Mutating a minibinder against a RiboL-PSP-HEPN domain-containing protein

The target was a RiboL-PSP-HEPN domain-containing protein from Cyanophyceae.

Target sequence: MSLQSFHRRKTKIDSLIDKAKTIDDIEINNDFARYITVRISGLIEVTVRECYDQYTSGKAAPDVHRYVRRKLKRFQNPRVKDVIELARDFNEGWAVELEGIDLEVRDAVDSIVTIRHSVAHGGEQGVTLAKVEQYYQQVLKFLELIQRQCEIM

Starting binder sequence: NDFDFFFFFDDDGGGGSSFDEQIEEFFKFLYKQFVDDDDDDDDDDKRELADFRSFASMLKAKYKARKKR

Co-folded model of the target and the binder:
Amino acid sequence: MSLQSFHRRKTKIDSLIDKAKTIDDIEINNDFARYITVRISGLIEVTVRECYDQYTSGKAAPDVHRYVRRKLKRFQNPRVKDVIELARDFNEGWAVELEGIDLEVRDAVDSIVTIRHSVAHGGEQGVTLAKVEQYYQQVLKFLELIQRQCEIM
Amino acid sequence: NDFDFFFFFDDDGGGGSSFDEQIEEFFKFLYKQFVDDDDDDDDDDKRELADFRSFASMLKAKYKARKKR
């Protein structure tokens, strides 16, 4: 379930990136790069939430799972720090592993969230499509780690 | 259809500019992602649609102002 949802969302983002590359006007191209950043932020949020929900579904009694699901609904626009805090509530080893990720991966996730916040407030923080693609590849590495921790793969 | 692409770009668009066509084509493509996959399930899909609508509104205002330059 979670892996299928991840692939569906990833395919949509991949298609958006490919379509945005056909845009010649740099101002429009950059605007859609910012929108794609919002979509990547959503991918992070949903993937982490679904991985933890699926993990809990397989490990916990139904009433505990229901409690966890309610708490996960508040998990929005996470920075790496927020994911580490969530991981620590479940498994200290998961949190330690996340604390040790490459700085480039951490920077990519945190930059996506920063740009997402700027867009939400009408800000003009610039980002190019090329930069968004670079962040996206690092974000995918981060999400694969989460999926492995939660036994989704 | 709650979102009308033609209303979104129904200001006096200057007749077939490449700029307007690129925006319209991209929004048609983007809108299809929501229509073709509307049974995707949950509150997260609703938030994605809300983000799209917010972005589209901001973009319309921005390029309306650019047209006045």
């Amino acid at each position: 379930m979670s892996l299928q949802s991840f692939h569906r969302r990833k395919t949509k983002i991949d298609s958006l990136i490919d379509k945005a590359k056909t845009i010649d006007d740099i101002e429009i191209n950059n605007d859609f790069a910012r929108y794609i950043t919002v979509r990547i932020s959503g991918l992070i949020e949903v993937t982490v939430r679904e991985c933890y929900d699926q993990y809990t579904s397989g490990k916990a009694a139904p009433d505990v799972h229901r409690y966890v699901r309610r708490k996960l609904k508040r998990f929005q626009n996470p920075r790496v720090k927020d994911v580490i805090e969530l991981a620590r509530d479940f498994n200290e080893g998961w949190a330690v592993e996340l604390e040790g990720i490459d700085l480039e991966v951490r920077d990519a996730v945190d930059s996506i969230v920063t740009i997402r916040h700027s867009v939400a407030h009408g800000g003009e923080q610039g980002v190019t499509l090329a930069k968004v693609e670079q962040y996206y590849q690092q974000v995918l590495k981060f999400l694969e780690l989460i999926q492995r921790q939660c036994e989704i793969m | 259809n709650d979102f009308d692409f033609f209303f979104f770009f129904d200001d006096d668009g200057g007749g077939g500019s490449s700029f307007d066509e690129q925006i319209e084509e991209f929004f048609k493509f983007l809108y299809k992602q929501f229509v073709d996959d509307d049974d995707d399930d949950d509150d997260d899909d609703k938030r994605e649609l809300a983000d799209f609508r917010s972005f589209a509104s901001m973009l319309k205002a921005k390029y309306k102002a650019r047209k006045k330059r």

All structures and outcomes here came from computer prediction, and none has been tested by experiment.

1. F26I changed a residue in the binder's second helix whose ring lay against target L16, K19, A20, I23 and F32. The variant performed about as well in silico as the starting design, which remained the baseline. Isoleucine reached only target I23 and F32, so a smaller hydrophobic side chain was apparently enough here.

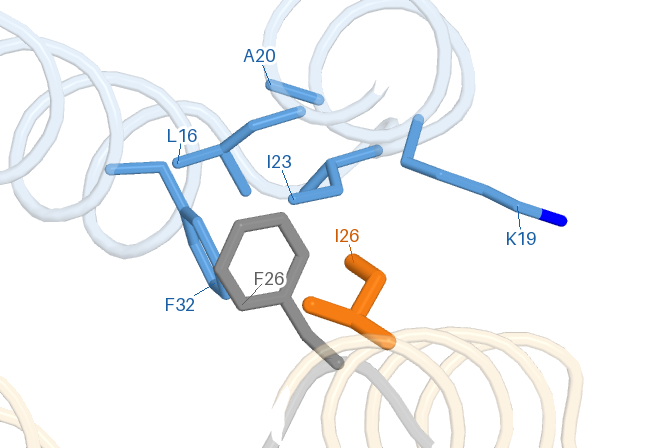
F26I near target L16, K19, A20, I23 and F32, with the old side chain in gray, the new one in orange and target residues in blue. Only one of the repeated predictions is pictured each time, with dashes for its possible hydrogen bonds; the discussion ignores those that don't recur across predictions.

2. D44I, in the third helix, replaced an aspartate that touched target V46 and formed a salt bridge with R49, while lying close to the target's acidic E45 and E50. The model saw no real change, and the baseline stood. Isoleucine kept only the V46 contact. Losing an attraction and some like-charge repulsion together may have roughly cancelled out.

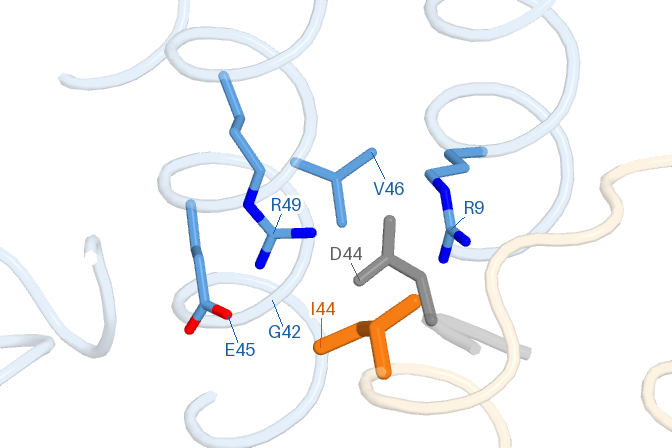
D44I with target R9, G42, E45, V46 and R49.

3. F19R replaced a second-helix phenylalanine that rested against target D25 and I28. This was a predicted gain and became the baseline. Arginine still touched target I28 and added salt bridges to D25 and E27, although binder R66 lost its own bridge to D25. Arginine probably suited this site because its hydrocarbon stem could cover the isoleucine while its positive tip met the acids.

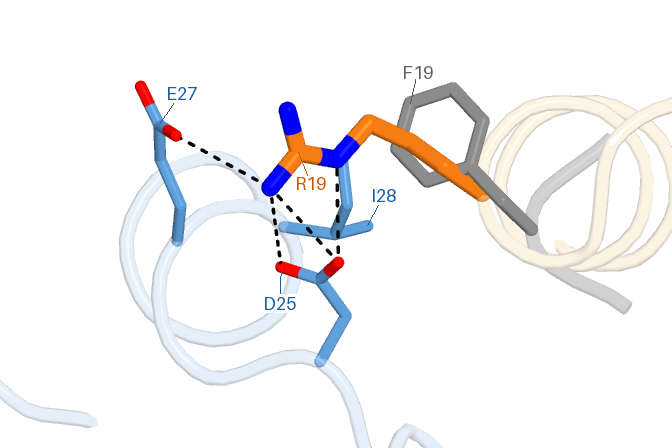
F19R with target D25, E27 and I28.

4. D39H altered a binder loop residue that had no persistent contact with the target. Predicted binding was essentially unchanged, and the mutation was not kept. Histidine formed no lasting contact either.

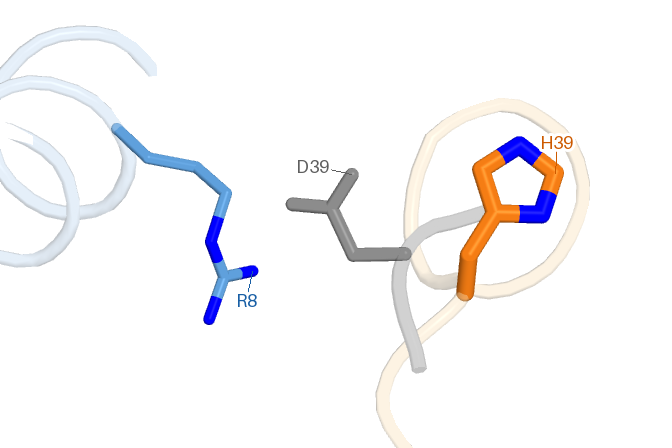
D39H with target R8.

5. R19Q/F26Y/L30Y/M58L changed the arginine bridging target D25 and E27, the F26 ring tested earlier, a leucine against target L16 and Y35, and a methionine that grazed target G122. The variant was far less likely to bind, by the model, and was dropped. Q19 touched target D25 without any salt bridge, Y26 reached only K19 and F32, and L58 had no lasting contact. Y30 kept the leucine's partners and added a hydrogen bond to target R39. The lost charge at 19 and the hydroxyl groups brought into a hydrophobic patch were both plausible costs, but neither was tested alone.

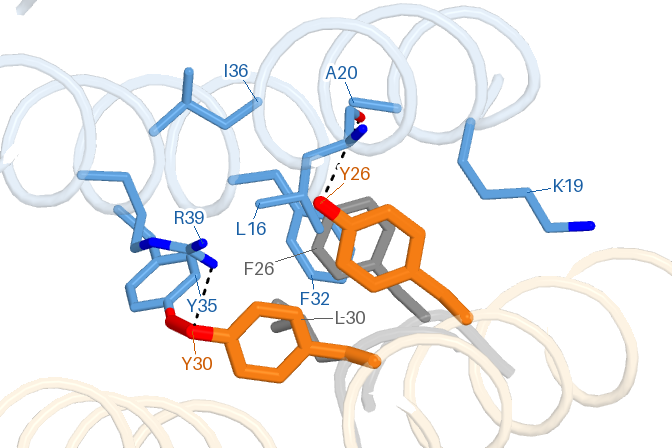
F26Y and L30Y with target L16, K19, A20, F32, Y35, I36 and R39.

6. F26T/D37A/D45E/R47D changed the same ring along with charged binder residues: D37 paired with target R8 and K12, D45 with target R8 and R9, and R47 with target E45, though it also lay near R49. A large predicted loss followed, leaving the baseline in place. The salt bridges at 37, 45 and 47 all disappeared, while binder D44 picked up one to target R9. T26 touched the same residues as the tolerated isoleucine in variant 1, which cast suspicion on the lost bridges, although threonine's polarity could also have mattered.

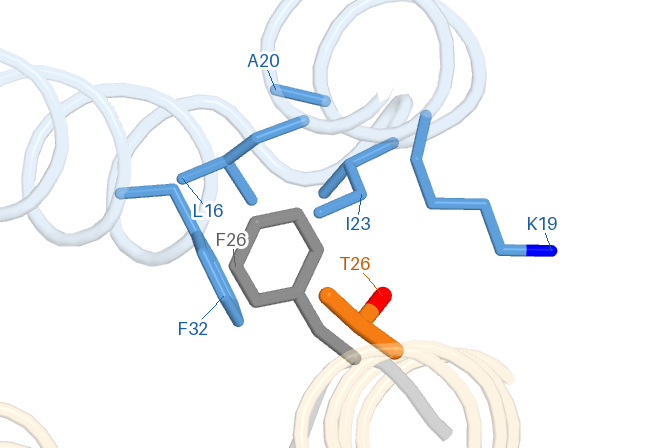
F26T with target L16, K19, A20, I23 and F32.

7. D45E/E48Y replaced third-helix acids, D45 bridging target R8 and R9, and E48 bridging R9. The variant underperformed badly in silico and was discarded. Binder E45 only brushed target K12, and Y48 lay against target G42, so neither paired with the arginines. Losing those pairs was the likely cause, though the blame could not be divided. As in variant 6, glutamate at 45 preserved the charge but not the bridges, suggesting that side-chain length mattered.

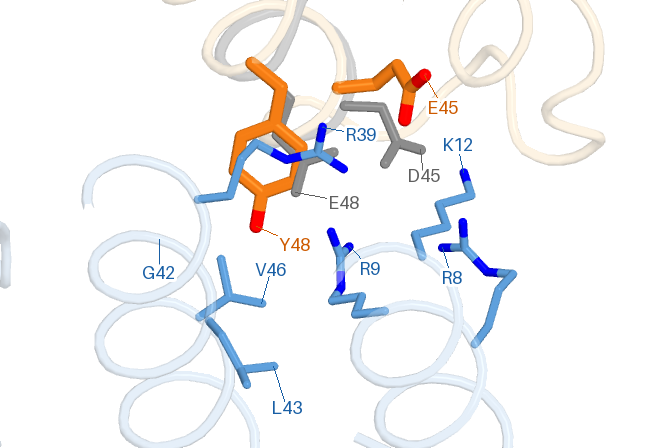
E48Y and D45E with target R8, R9, K12, R39, G42 and V46.

8. D2N/D10N/D43P/D51E changed three aspartates with no regular target contact, plus D51, which touched target V38 and formed a salt bridge with R116. It outperformed the baseline in silico, and all four mutations were carried forward. E51 kept the same partners, N2, N10 and P43 stayed clear of the target, and binder D42 gained a bridge to target R9. Proline near the start of the third helix may have steadied the adjoining loop, or shedding surplus negative charge may have helped, but no mutation was isolated.

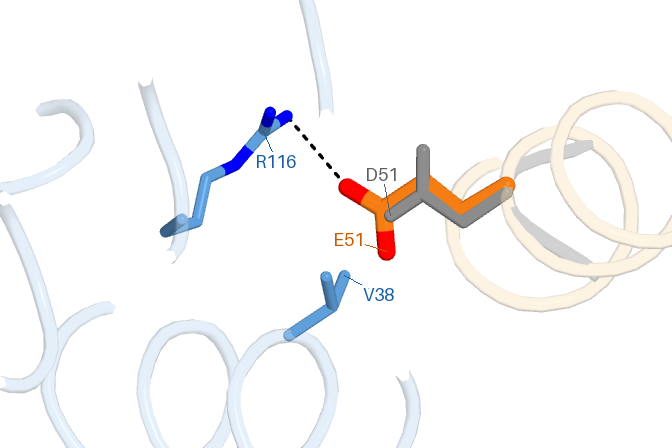
D51E with target V38 and R116.

9. Q33H/F52M replaced a second-helix glutamine and a third-helix phenylalanine. Q33 lay against target K12 and L16 and hydrogen-bonded to the K12 backbone and to R39, while F52 touched target Y35. The model rated the variant less likely to bind, so it was set aside. M52 still met Y35, but H33 only skimmed target K12 and S15. The rigid histidine probably could not reproduce glutamine's hydrogen bonds, although losing the ring at 52 may have contributed.

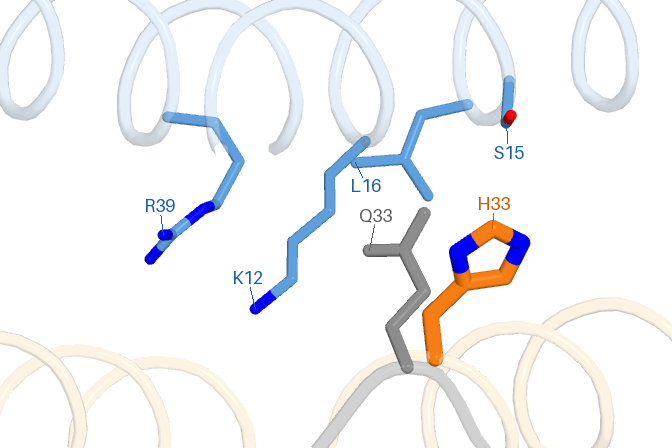
Q33H with target K12, S15, L16 and R39.

10. L30V/F55W changed a second-helix leucine touching target L16 and Y35, and a third-helix phenylalanine touching target D31, F32 and Y35. The result was a predicted gain, and both mutations entered the baseline. V30 touched only Y35, and W55 lay against F32 and Y35. Binder F26 now met target Y35 instead of A20 and I23, and binder F27 lost target F32. The contacts alone did not explain the gain, but a smaller side chain paired with a larger ring may have fitted the target's aromatics more snugly.

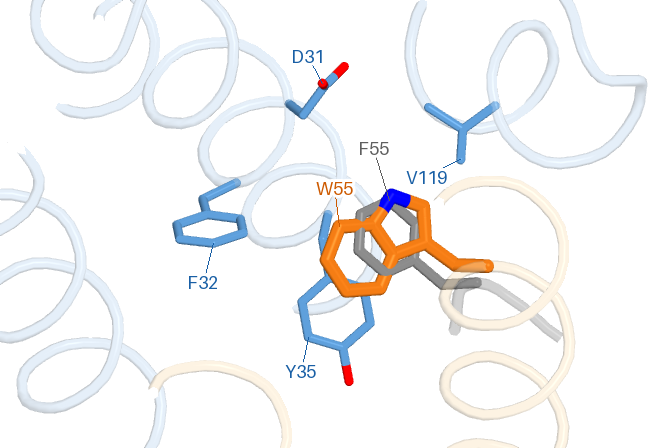
F55W with target D31, F32, Y35 and V119.

11. Q33L/D42Q/D44N/R66N removed the hydrogen-bonding Q33 and neutralized binder residues that bridged to the target: D42 to R9, D44 to R49 and R66 to E27. This variant underperformed in silico and was not adopted. L33 touched only target L16, N44 kept V46, and Q42 and N66 made just fleeting contacts. Since removing the charge at 44 had been tolerated in variant 2, the lost polar contacts at 33, 42 and 66 were likelier causes.

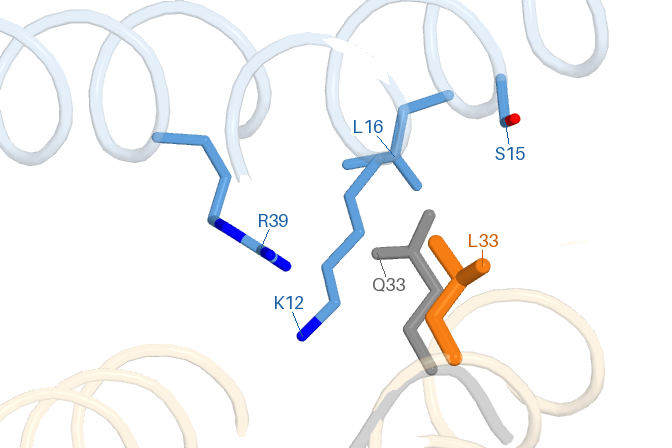
Q33L with target K12, S15, L16 and R39.

12. K67A shortened a lysine near the end of the third helix that had no sustained target contact. The prediction hardly moved, and lysine was retained. Alanine also stayed off the target, and a new contact between binder Y63 and target D31 brought no evident benefit.

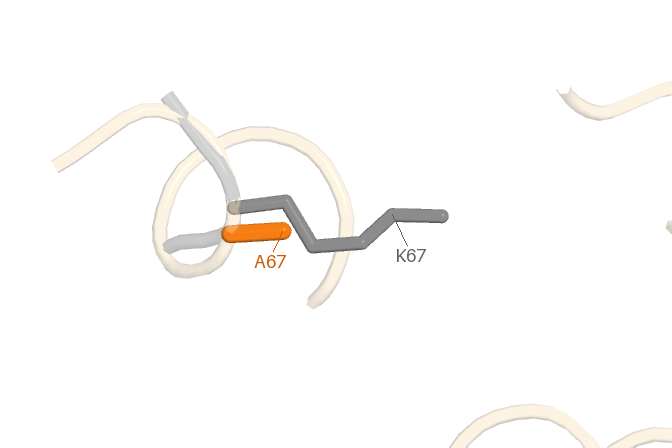
K67A, with no target residue close enough to be drawn.

13. F26W/K62N changed the ring now lying against target L16, K19, F32 and Y35, and a third-helix lysine bridging target E27 and D31. It came out as a predicted loss, and the baseline held. W26 kept the ring's contacts and added target A20 and I36. However, N62 formed no salt bridges and binder Y63 lost its contacts with E27 and D31, although binder R66 gained a bridge to D31. The weakened hold on these acids may have outweighed the extra hydrophobic contact, or tryptophan may have been too bulky.

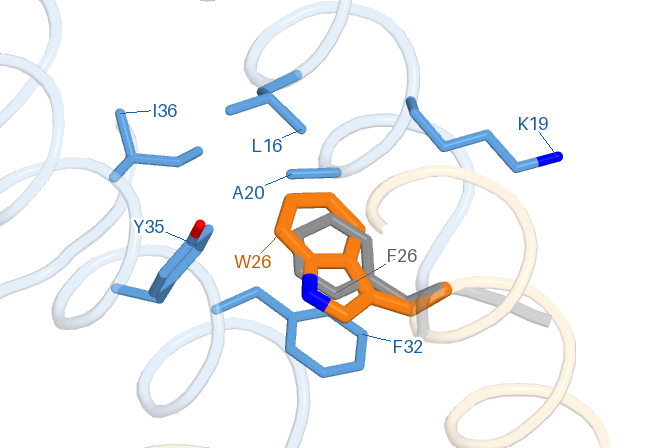
F26W with target L16, K19, A20, F32, Y35 and I36.

14. D39H was tried again on the newer baseline, where the loop aspartate still had no regular partner on the target. The variant was about as likely to bind, by the model, and was not kept. This time histidine touched target R8, but that contact apparently added little.

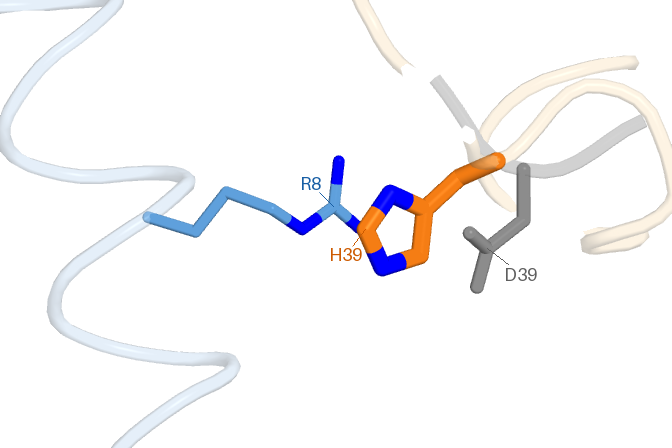
D39H with target R8.

15. R19Q/Q33A/E48Q/Y63H changed the arginine bridging target D25 and E27, the glutamine bonded to target K12 and R39, the glutamate bridging target R9, and a tyrosine that touched target E27 and hydrogen-bonded to D31. It underperformed the baseline in silico and was dropped. Q19 hydrogen-bonded to target D25 and still touched I28, but formed no salt bridges. A33 and Q48 made only marginal contacts, H63 made no lasting ones, and binder K62 lost its bridge to target E27. The loss probably reflected polar contacts weakening across the interface, with no single mutation identifiable as the cause.

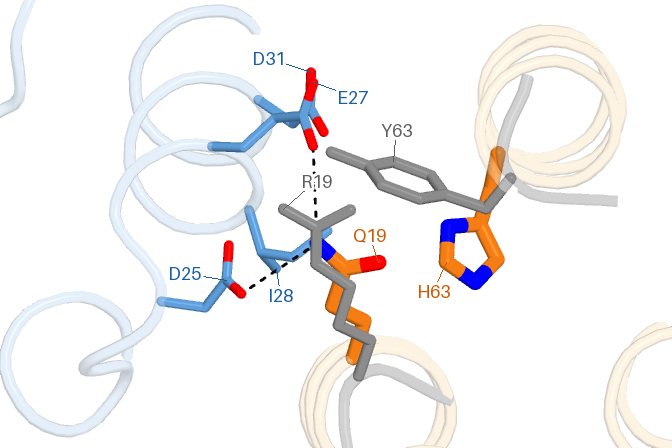
R19Q and Y63H with target D25, E27, I28 and D31.

16. S54V replaced a third-helix serine that had no consistent target contact. There was neither a predicted gain nor a loss, so serine stayed. Valine did not engage the target either, leaving its added hydrophobic surface without a partner there.

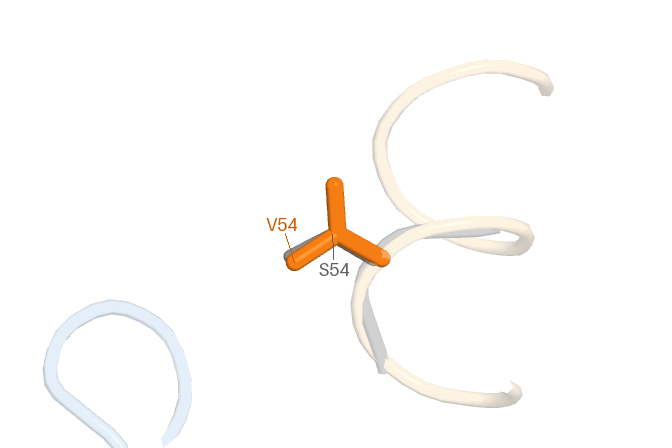
S54V, with no target residue close enough to be drawn.

The best design overall was variant 10, carrying D2N/D10N/F19R/L30V/D43P/D51E/F55W. It far outperformed the starting design in silico, and the model was confident in its interface.

Final binder sequence: NNFDFFFFFNDDGGGGSSRDEQIEEFFKFVYKQFVDDDDDDDPDDKRELAEFRSWASMLKAKYKARKKR

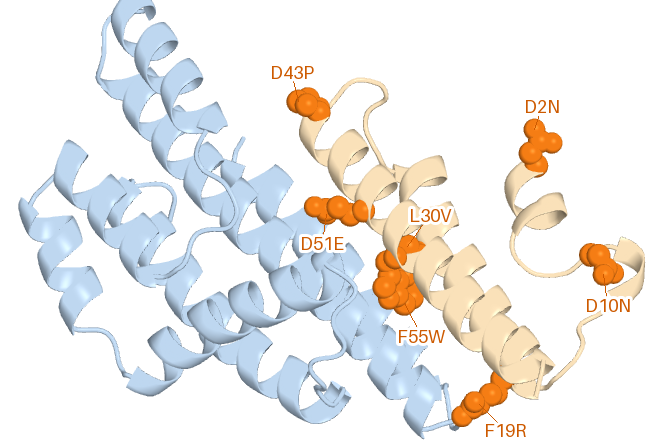
The whole final complex, with the target in pale blue, the binder in pale orange and side chains that differ from the start as orange spheres.

For this target, the predictions favored a hydrophobic center flanked by complementary charges. Binder F26, F29, V30, F52 and W55 covered the patch around target L16, F32 and Y35. Position 26 accepted phenylalanine or isoleucine, and valine at 30 was favored together with tryptophan at 55. Beside this patch, glutamine at 33 hydrogen-bonded to the target K12 backbone and R39, and every variant replacing it fared worse, though each carried other mutations.

On the target's acidic flank, D25, E27 and D31, the predictions favored long, positive side chains at binder positions 19, 62 and 66, with Y63 adding a hydrogen bond. F19R was the only gain traceable to a single mutation. On the basic flank, target R8, R9 and K12, they favored acids: binder D38, D42, D45 and E48, with aspartate rather than glutamate at 45. Binder R47 and E51 also paired with target E45 and R116, respectively.

The predictions argued against stripping salt bridges from either flank, even in exchange for more hydrophobic contact, and gave no support to tyrosine, threonine or tryptophan at 26, each tried only in combination. The substitutions tried alone at binder positions 39, 44, 54 and 67 made little predicted difference.